# Changing a nanobody against a BON domain-containing protein

A tryptophan, with its broad indole ring, sits in a helix of the target, a BON domain-containing protein from Geodermatophilus obscurus. The binder was a nanobody (VHH), numbered here sequentially along its chain. All structures and binding effects below were inferred by computation, not observed in experiments.

Target sequence: MSEMSTDRSPELGQYEIRLEGRLHSRWAAWFDGMSLTNESDGTTVLSGPVVDQAALHGLLQKVRDAGLPLISVAQVDPPRPMCPAPSLADPSTHTGRST

Starting nanobody: QVQLQESGGGLVEAGGSLRLSCLGSGLFSGITLVGWFRQAPGKEREFVASINWSRGSTNYADSVKGRFTISRDNAKNTVYLQMSSLKPEDTAVYYCAGPRTEYRDVWGQGTQVTVSS

Computed backbone of the complex, before any changes:
């Protein structure tokens, strides 16, 4: 109960999914609003925000259903604020402790 | 080369139903998605619905969700669009299409659907 109220993450961030081959942009609706761009090397790039892991996996299944070979899946913006070491961001924390 | 041929269009009263068929003459090889698009007079062609030929997963434009259903029969090389609760705004030429590499999507000739009020 309590963990559910604090686990409302806004999104996983921006993703780029690259497919071999070209799809006309008229098919973009298949991919739930992801941007569809054709690259000069003959690939199709889907880009846009993904809200959680379930949405990412659903999108990948739609990619498979498009029937073009998947080349890559990449996250293209900061994934999430993970345990930052705020003292490590300070250059004065190097007091010669490490070798 | 796959050729697509639509049928089942016609005149229907508002609130009525029609089922469109898209027959693939030849093999559907090289086509992984089959979709329906429509074009009303003076408007751009718009996406209606699509189905993955092999897996059966579907997608719909918001304007037709809950009213239209796309399906396929692999044995007959046919994709169907069941249209229900038709409105005058659904009046258009309906095209069946499949994406192909190199932007050379395959299109049918179109079938006219006219919804009278």
């Amino acid at each position: 109960m309590s963990e559910m109220s604090t686990d409302r993450s806004p999104e996983l961030g921006q993703y780029e999914i690259r497919l071999e081959g070209r799809l006309h942009s008229r098919w973009a609706a298949w991919f739930d609003g992801m941007s569809l761009t054709n690259e000069s090397d003959g690939t199709t790039v889907l880009s846009g925000p993904v809200v959680d892991q379930a949405a990412l996996h659903g999108l990948l299944q739609k990619v498979r259903d498009a029937g073009l070979p998947l080349i890559s899946v990449a996250q293209v913006d900061p994934p999430r604020p993970m345990c930052p070491a705020p003292s490590l961001a300070d250059p004065s924390t190097h007091t010669g402790r490490s070798t | 080369q796959v050729q697509l041929q639509e049928s089942g269009g016609g005149l229907v009263e508002a609130g009525g139903s029609l089922r469109l068929s898209c027959l693939g003459s030849g093999l559907f090889s090289g086509i992984t998605l089959v979709g329906w698009f429509r074009q009303a007079p003076g408007k751009e062609r718009e996406f209606v619905a699509s189905i993955n030929w092999s897996r059966g997963s579907t997608n719909y434009a918001d304007s037709v969700k809950g009213r239209f259903t796309i399906s396929r029969d692999n044995a007959k090389n046919t994709v169907y669009l069941q249209m229900s609760s038709l409105k005058p705004e659904d009046t258009a030429v309906y095209y069946c299409a499949g994406p192909r590499t190199e932007y050379r999507d395959v299109w049918g000739q179109g079938t006219q659907v006219t919804v009278s009020s």

The starting design, which had no reliably modelled binding position, served as the first running best.

## D to R at position 105

The first variant changed D to R at position 105, in the binder's CDR3, where the aspartate had no dependable contacts. Predicted recognition of the target was poorer than in the running best. The variant also lacked a reliable pose, so contacts could not explain the difference.

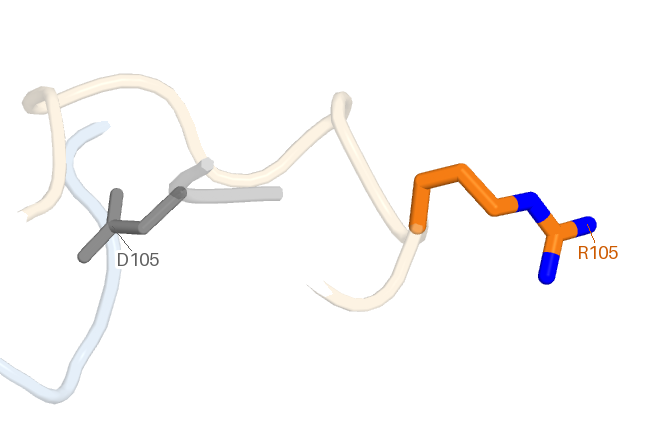
D to R at position 105, with the old binder laid onto the new pose and no target residue near enough to draw; close-ups show old side chains in gray, new ones in orange and target residues in blue. These views use one predicted model apiece and draw its polar contacts as dashes; only those that persist from model to model count as bonds in the text.

## S to R at position 57

The next change was S to R at position 57, in CDR2, where the serine likewise had no established partners. It seemed to enhance predicted affinity, and this variant became the running best.

The binder now had a credible pose. R57 lay against target W30 and K62, hydrogen-bonded to Q61 and formed a salt bridge with D65. The longer side chain probably helped by reaching surface that serine could not, although the contributions of length and charge were not separated.

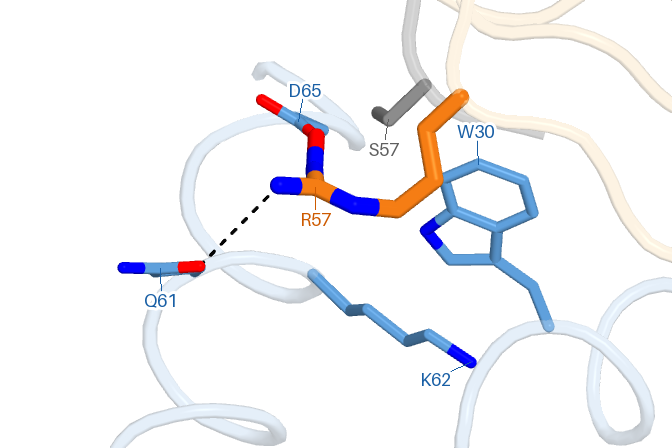
S to R at position 57, with target W30, Q61, K62 and D65.

## N to R at position 52 and Y to R at position 103

This variant combined N to R at position 52 with Y to R at position 103. In CDR2, N52 had touched target W30 and D65 and hydrogen-bonded to the D65 backbone. In CDR3, Y103 had rested on target R22, L23, H24 and N38, with a hydrogen bond to N38.

Predicted engagement of the target waned. No trustworthy pose remained. Arginine may have crowded position 52 or been repelled by target R22 at position 103, but neither change was isolated.

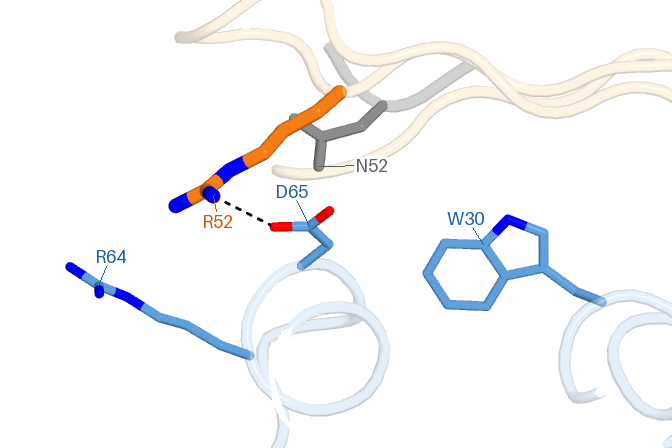
N to R at position 52, with target W30, R64 and D65.

## A to M at position 97

The change was A to M at position 97, at the base of CDR3, where the alanine's methyl group met target W27. It made the binder's predicted binding far worse. The complex could no longer be modelled with confidence, which suggested that there was too little room beside the indole for methionine.

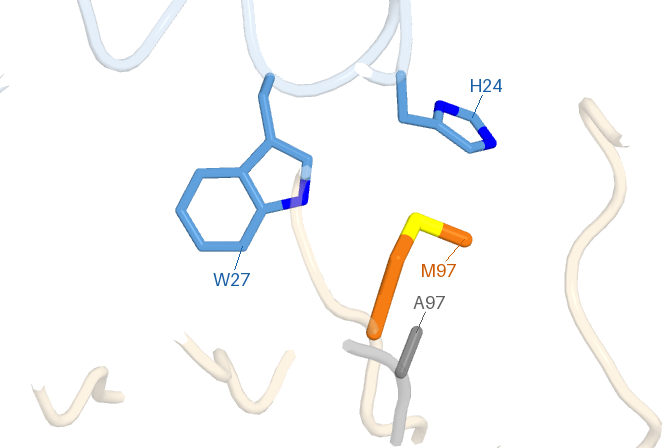
A to M at position 97, with target H24 and W27.

## P to L at position 99 and E to G at position 102

CDR3 received P to L at position 99 and E to G at position 102. P99 had contacted target L23 and W27. E102 had leaned on target R22, forming a salt bridge and a backbone-to-backbone hydrogen bond.

Binding was predicted to be far stronger than that of the running best, and both changes were carried forward.

L99 kept the proline's partners, while G102 made no lasting contact. Binder T101 settled onto target G67 and L68, and binder D105 onto W27. Meanwhile, binder Y103 left R22 and L23, and binder T32 lost a hydrogen bond to the D65 backbone. Leucine may have filled the hydrophobic patch better, and replacing proline or adding glycine may have let the loop reseat. The credit belonged to the pair.

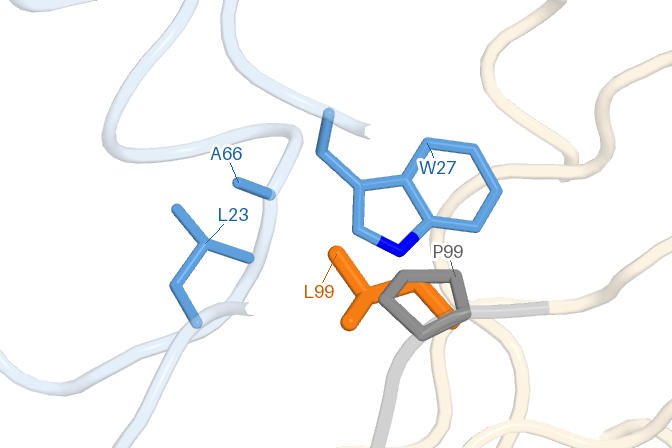
P to L at position 99, with target L23, W27 and A66.

## N to A at position 52

This variant changed N to A at position 52, removing the amide of a residue that touched target W30 and D65 and hydrogen-bonded to the D65 backbone. Predicted recognition improved over the running best, and the alanine was kept.

A52 touched the same residues without the hydrogen bond. A small nonpolar group probably suited this close approach, sparing the cost of stripping water from an amide.

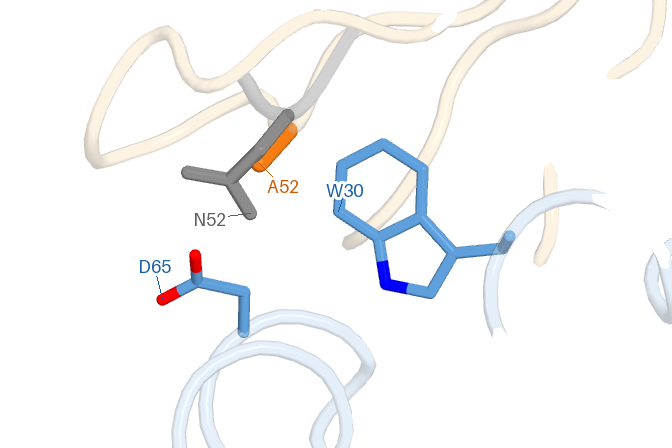
N to A at position 52, with target W30 and D65.

## L to I at position 33 and Y to G at position 103

Here L to I at position 33 accompanied Y to G at position 103. L33, in CDR1, had nestled against target W27, W30 and A66, whereas Y103 no longer had a consistent partner. The pair seemed to diminish predicted affinity greatly.

I33 retained those contacts and added D65, while G103 only grazed target R22, L23, H24 and L68. Binder T101 came away from G67 and L68. Isoleucine's branching near the backbone may have fitted poorly, or another glycine may have loosened CDR3.

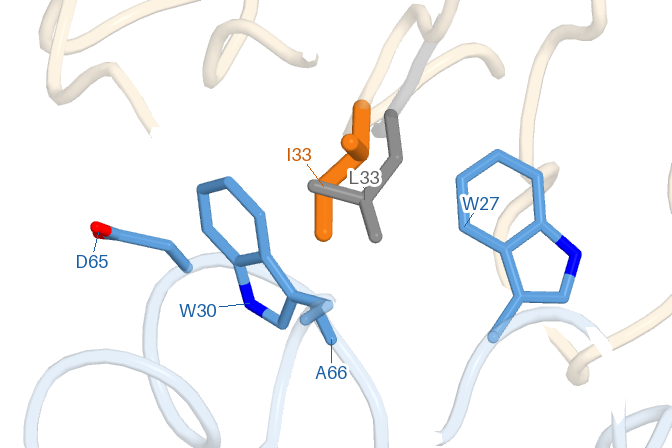
L to I at position 33, with target W27, W30, D65 and A66.

## R to L at position 100

The change was R to L at position 100, a CDR3 residue with no persistent target contact. Modelled engagement of the target waned.

L100 found no regular partner either. Binder D105 gained packing against target R26, but binder T101 lost G67 and L68. The cost was probably indirect, arising through the shape of the loop.

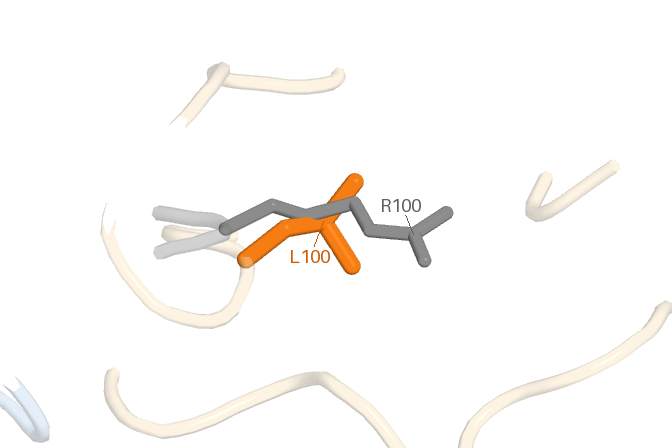
R to L at position 100, with no target residue near enough to draw.

## D to E at position 105

This variant changed D to E at position 105. In the running best, D105 formed a salt bridge with target R26 and both hydrogen-bonded to and rested against W27. The change made predicted binding worse.

E105 preserved the salt bridge and hydrogen bond but packed against R26 in place of W27. Binder Y103 reached target E20 and G21, while binder T101 again lost G67 and L68. The extra methylene apparently kept the polar interactions at the price of shifting CDR3.

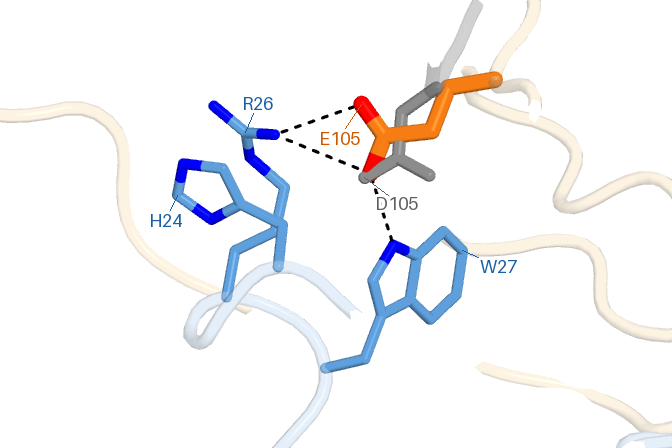
D to E at position 105, with target H24, R26 and W27.

## L to I at position 33 and D to E at position 105

Next, L to I at position 33 was paired with D to E at position 105. The leucine had touched target W27, W30 and A66, and the aspartate had engaged R26 and W27. Computed binding was far weaker than that of the running best.

Both new residues kept their predecessors' contacts, though binder T101 lost target L68 and binder Y103 gained G21. The drop exceeded that for glutamate alone, suggesting that isoleucine added a penalty in this background. Its contacts did not reveal why, though side-chain shape was a plausible cause.

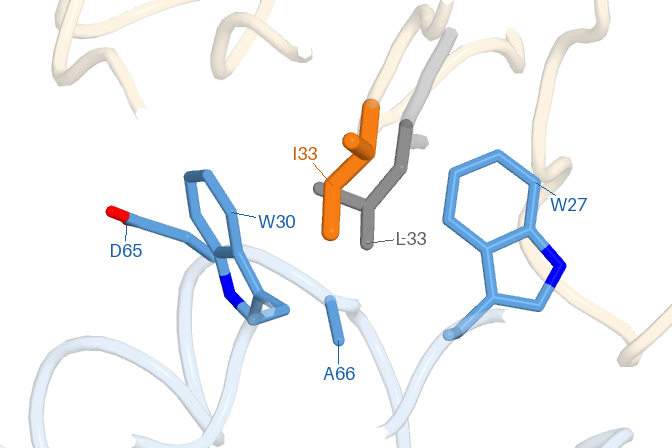
L to I at position 33, with target W27, W30, D65 and A66.

## R to S at position 55

The change was R to S at position 55, in CDR2. R55 had formed a salt bridge with target D65 while lying against the similarly charged R64. Predicted recognition was about equal to that of the running best, which stayed in place.

S55 hydrogen-bonded to D65. Losing the salt bridge may have been offset by this bond and by relief from repulsion.

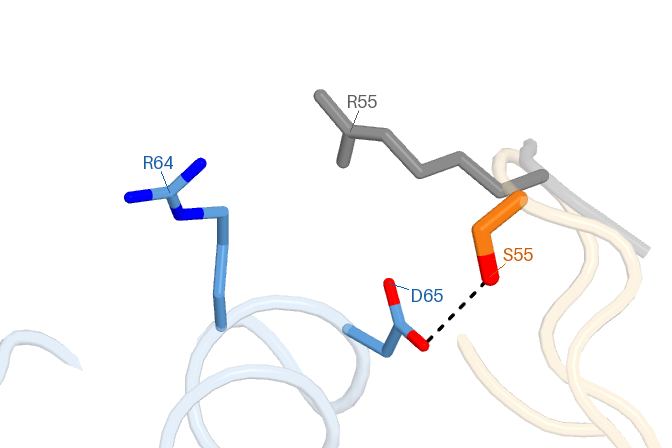
R to S at position 55, with target R64 and D65.

## L to G at position 33

This variant changed L to G at position 33, deleting the side chain that met target W27, W30 and A66. The change seemed to diminish predicted affinity sharply.

G33 merely brushed W30. Binder L99 gained W30 and A66, and binder T101 hydrogen-bonded to the G67 backbone. However, binder R57 and N59 lost their packing on W30, and binder D105 lost its packing on W27. The interface appeared to rearrange around a cavity without making up for the leucine.

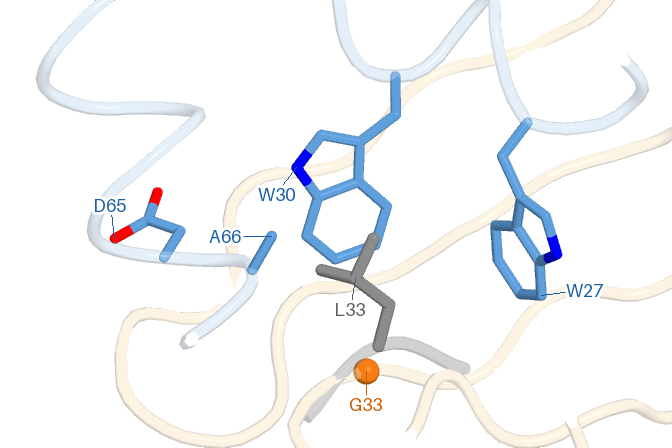
L to G at position 33, with target W27, W30, D65 and A66.

## I to W at position 51

The change was I to W at position 51, a CDR2 residue in only marginal contact with target W30. Predicted engagement waned.

W51 made no sustained target contact. This position usually faces a nanobody's core, so the large ring may have disturbed the support beneath CDR2, though the contacts did not establish this.

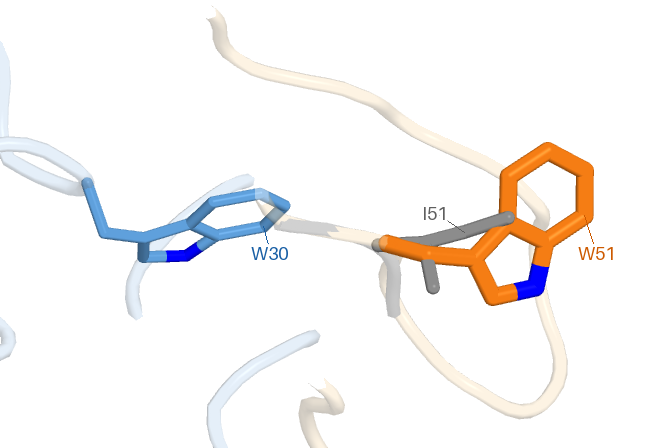
I to W at position 51, with target W30.

## R to Q at position 57

This variant changed R to Q at position 57. The arginine had touched target W30 and K62, hydrogen-bonded to Q61 and paired with D65, close to the positive charge of R64. The binder was predicted to bind about the same, and R57 was retained.

Q57 kept only the W30 packing, while binder R55 gained contact with Q61. In this background the salt bridge seemed dispensable, perhaps because nearby repulsion offset it. Reaching W30 was what arginine and glutamine shared.

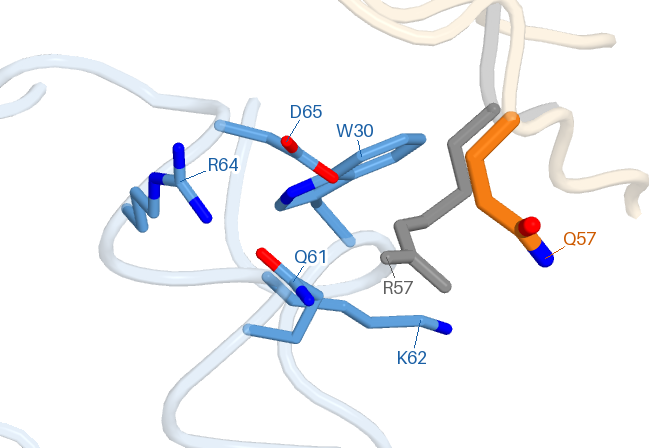
R to Q at position 57, with target W30, Q61, K62, R64 and D65.

## D to V at position 105

The change was D to V at position 105, removing the carboxylate that engaged target R26 and W27. Predicted binding was far weaker than that of the running best.

V105 still touched W27 but could form neither the salt bridge nor the hydrogen bond. Binder T101 lost target G67 and L68, while binder T32 gained G67. Nonpolar contact alone appeared insufficient here.

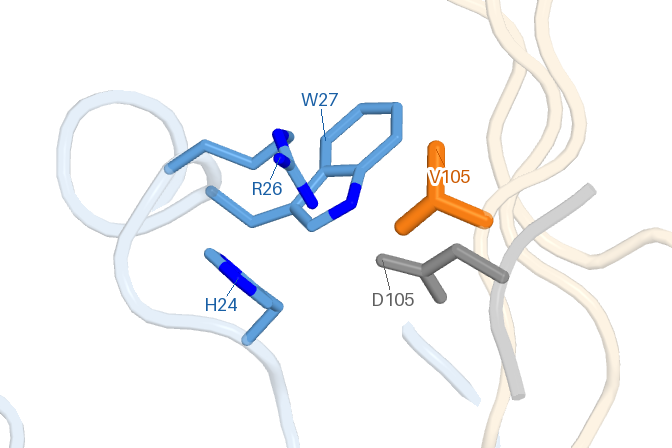
D to V at position 105, with target H24, R26 and W27.

## A to F at position 52

This variant changed A to F at position 52, where the alanine sat against target W30 and D65. Predicted recognition was far poorer than in the running best.

No reliable pose survived. Together with alanine's advantage over asparagine, this pointed to a space too tight for a phenyl ring.

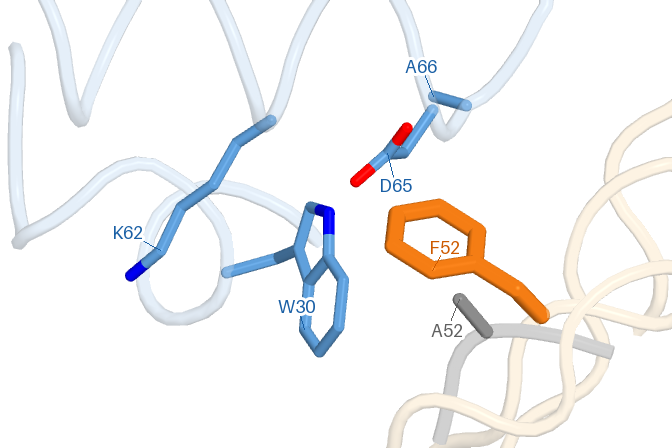
A to F at position 52, with target W30, K62, D65 and A66.

## D to K at position 105

The change was D to K at position 105, reversing the charge of the residue that paired with target R26 and hydrogen-bonded to W27. It seemed to diminish predicted affinity severely.

The variant could not be placed confidently on the target. Lysine would have faced repulsion from R26 and could not accept the indole's hydrogen bond, which may also explain the earlier result with arginine.

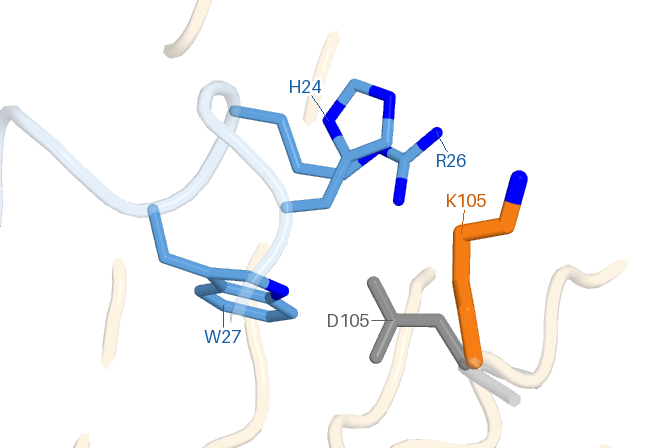
D to K at position 105, with the variant laid onto the earlier design's pose beside target H24, R26 and W27.

## The best design

The overall best carried N to A at position 52, S to R at position 57, P to L at position 99 and E to G at position 102. It had a confidently modelled interface and was predicted to bind far better than the start.

Final sequence: QVQLQESGGGLVEAGGSLRLSCLGSGLFSGITLVGWFRQAPGKEREFVASIAWSRGRTNYADSVKGRFTISRDNAKNTVYLQMSSLKPEDTAVYYCAGLRTGYRDVWGQGTQVTVSS

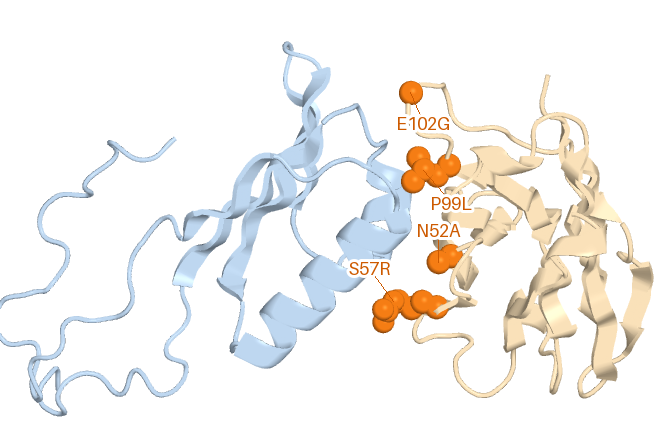
The final complex, with the target in pale blue, the binder in pale orange and side chains that differ from the start as orange spheres.

## What this target wants from a binder

The predictions favored close nonpolar packing around target W27 and W30. Binder L33 spanned both rings and did best as leucine. Positions 52 and 97 favored the small alanine, and L99, introduced with G102, covered target L23 and W27. Binder framework residues F37, F47 and W107 added packing around target R26, W27 and A29, although they were never varied.

Among polar residues, the predictions favored a short acid at binder position 105, facing target R26 and W27. Positive charge near target D65 looked negotiable: position 55 accepted serine, and position 57 accepted a glutamine that still reached W30, each tested singly.

The predictions disfavored bulk at binder positions 51, 52 and 97, removal or reshaping of L33, and a basic or nonpolar residue at position 105. They also argued for protecting the shape of CDR3, since several variants with weaker predicted binding pulled binder T101 away from target G67 and L68.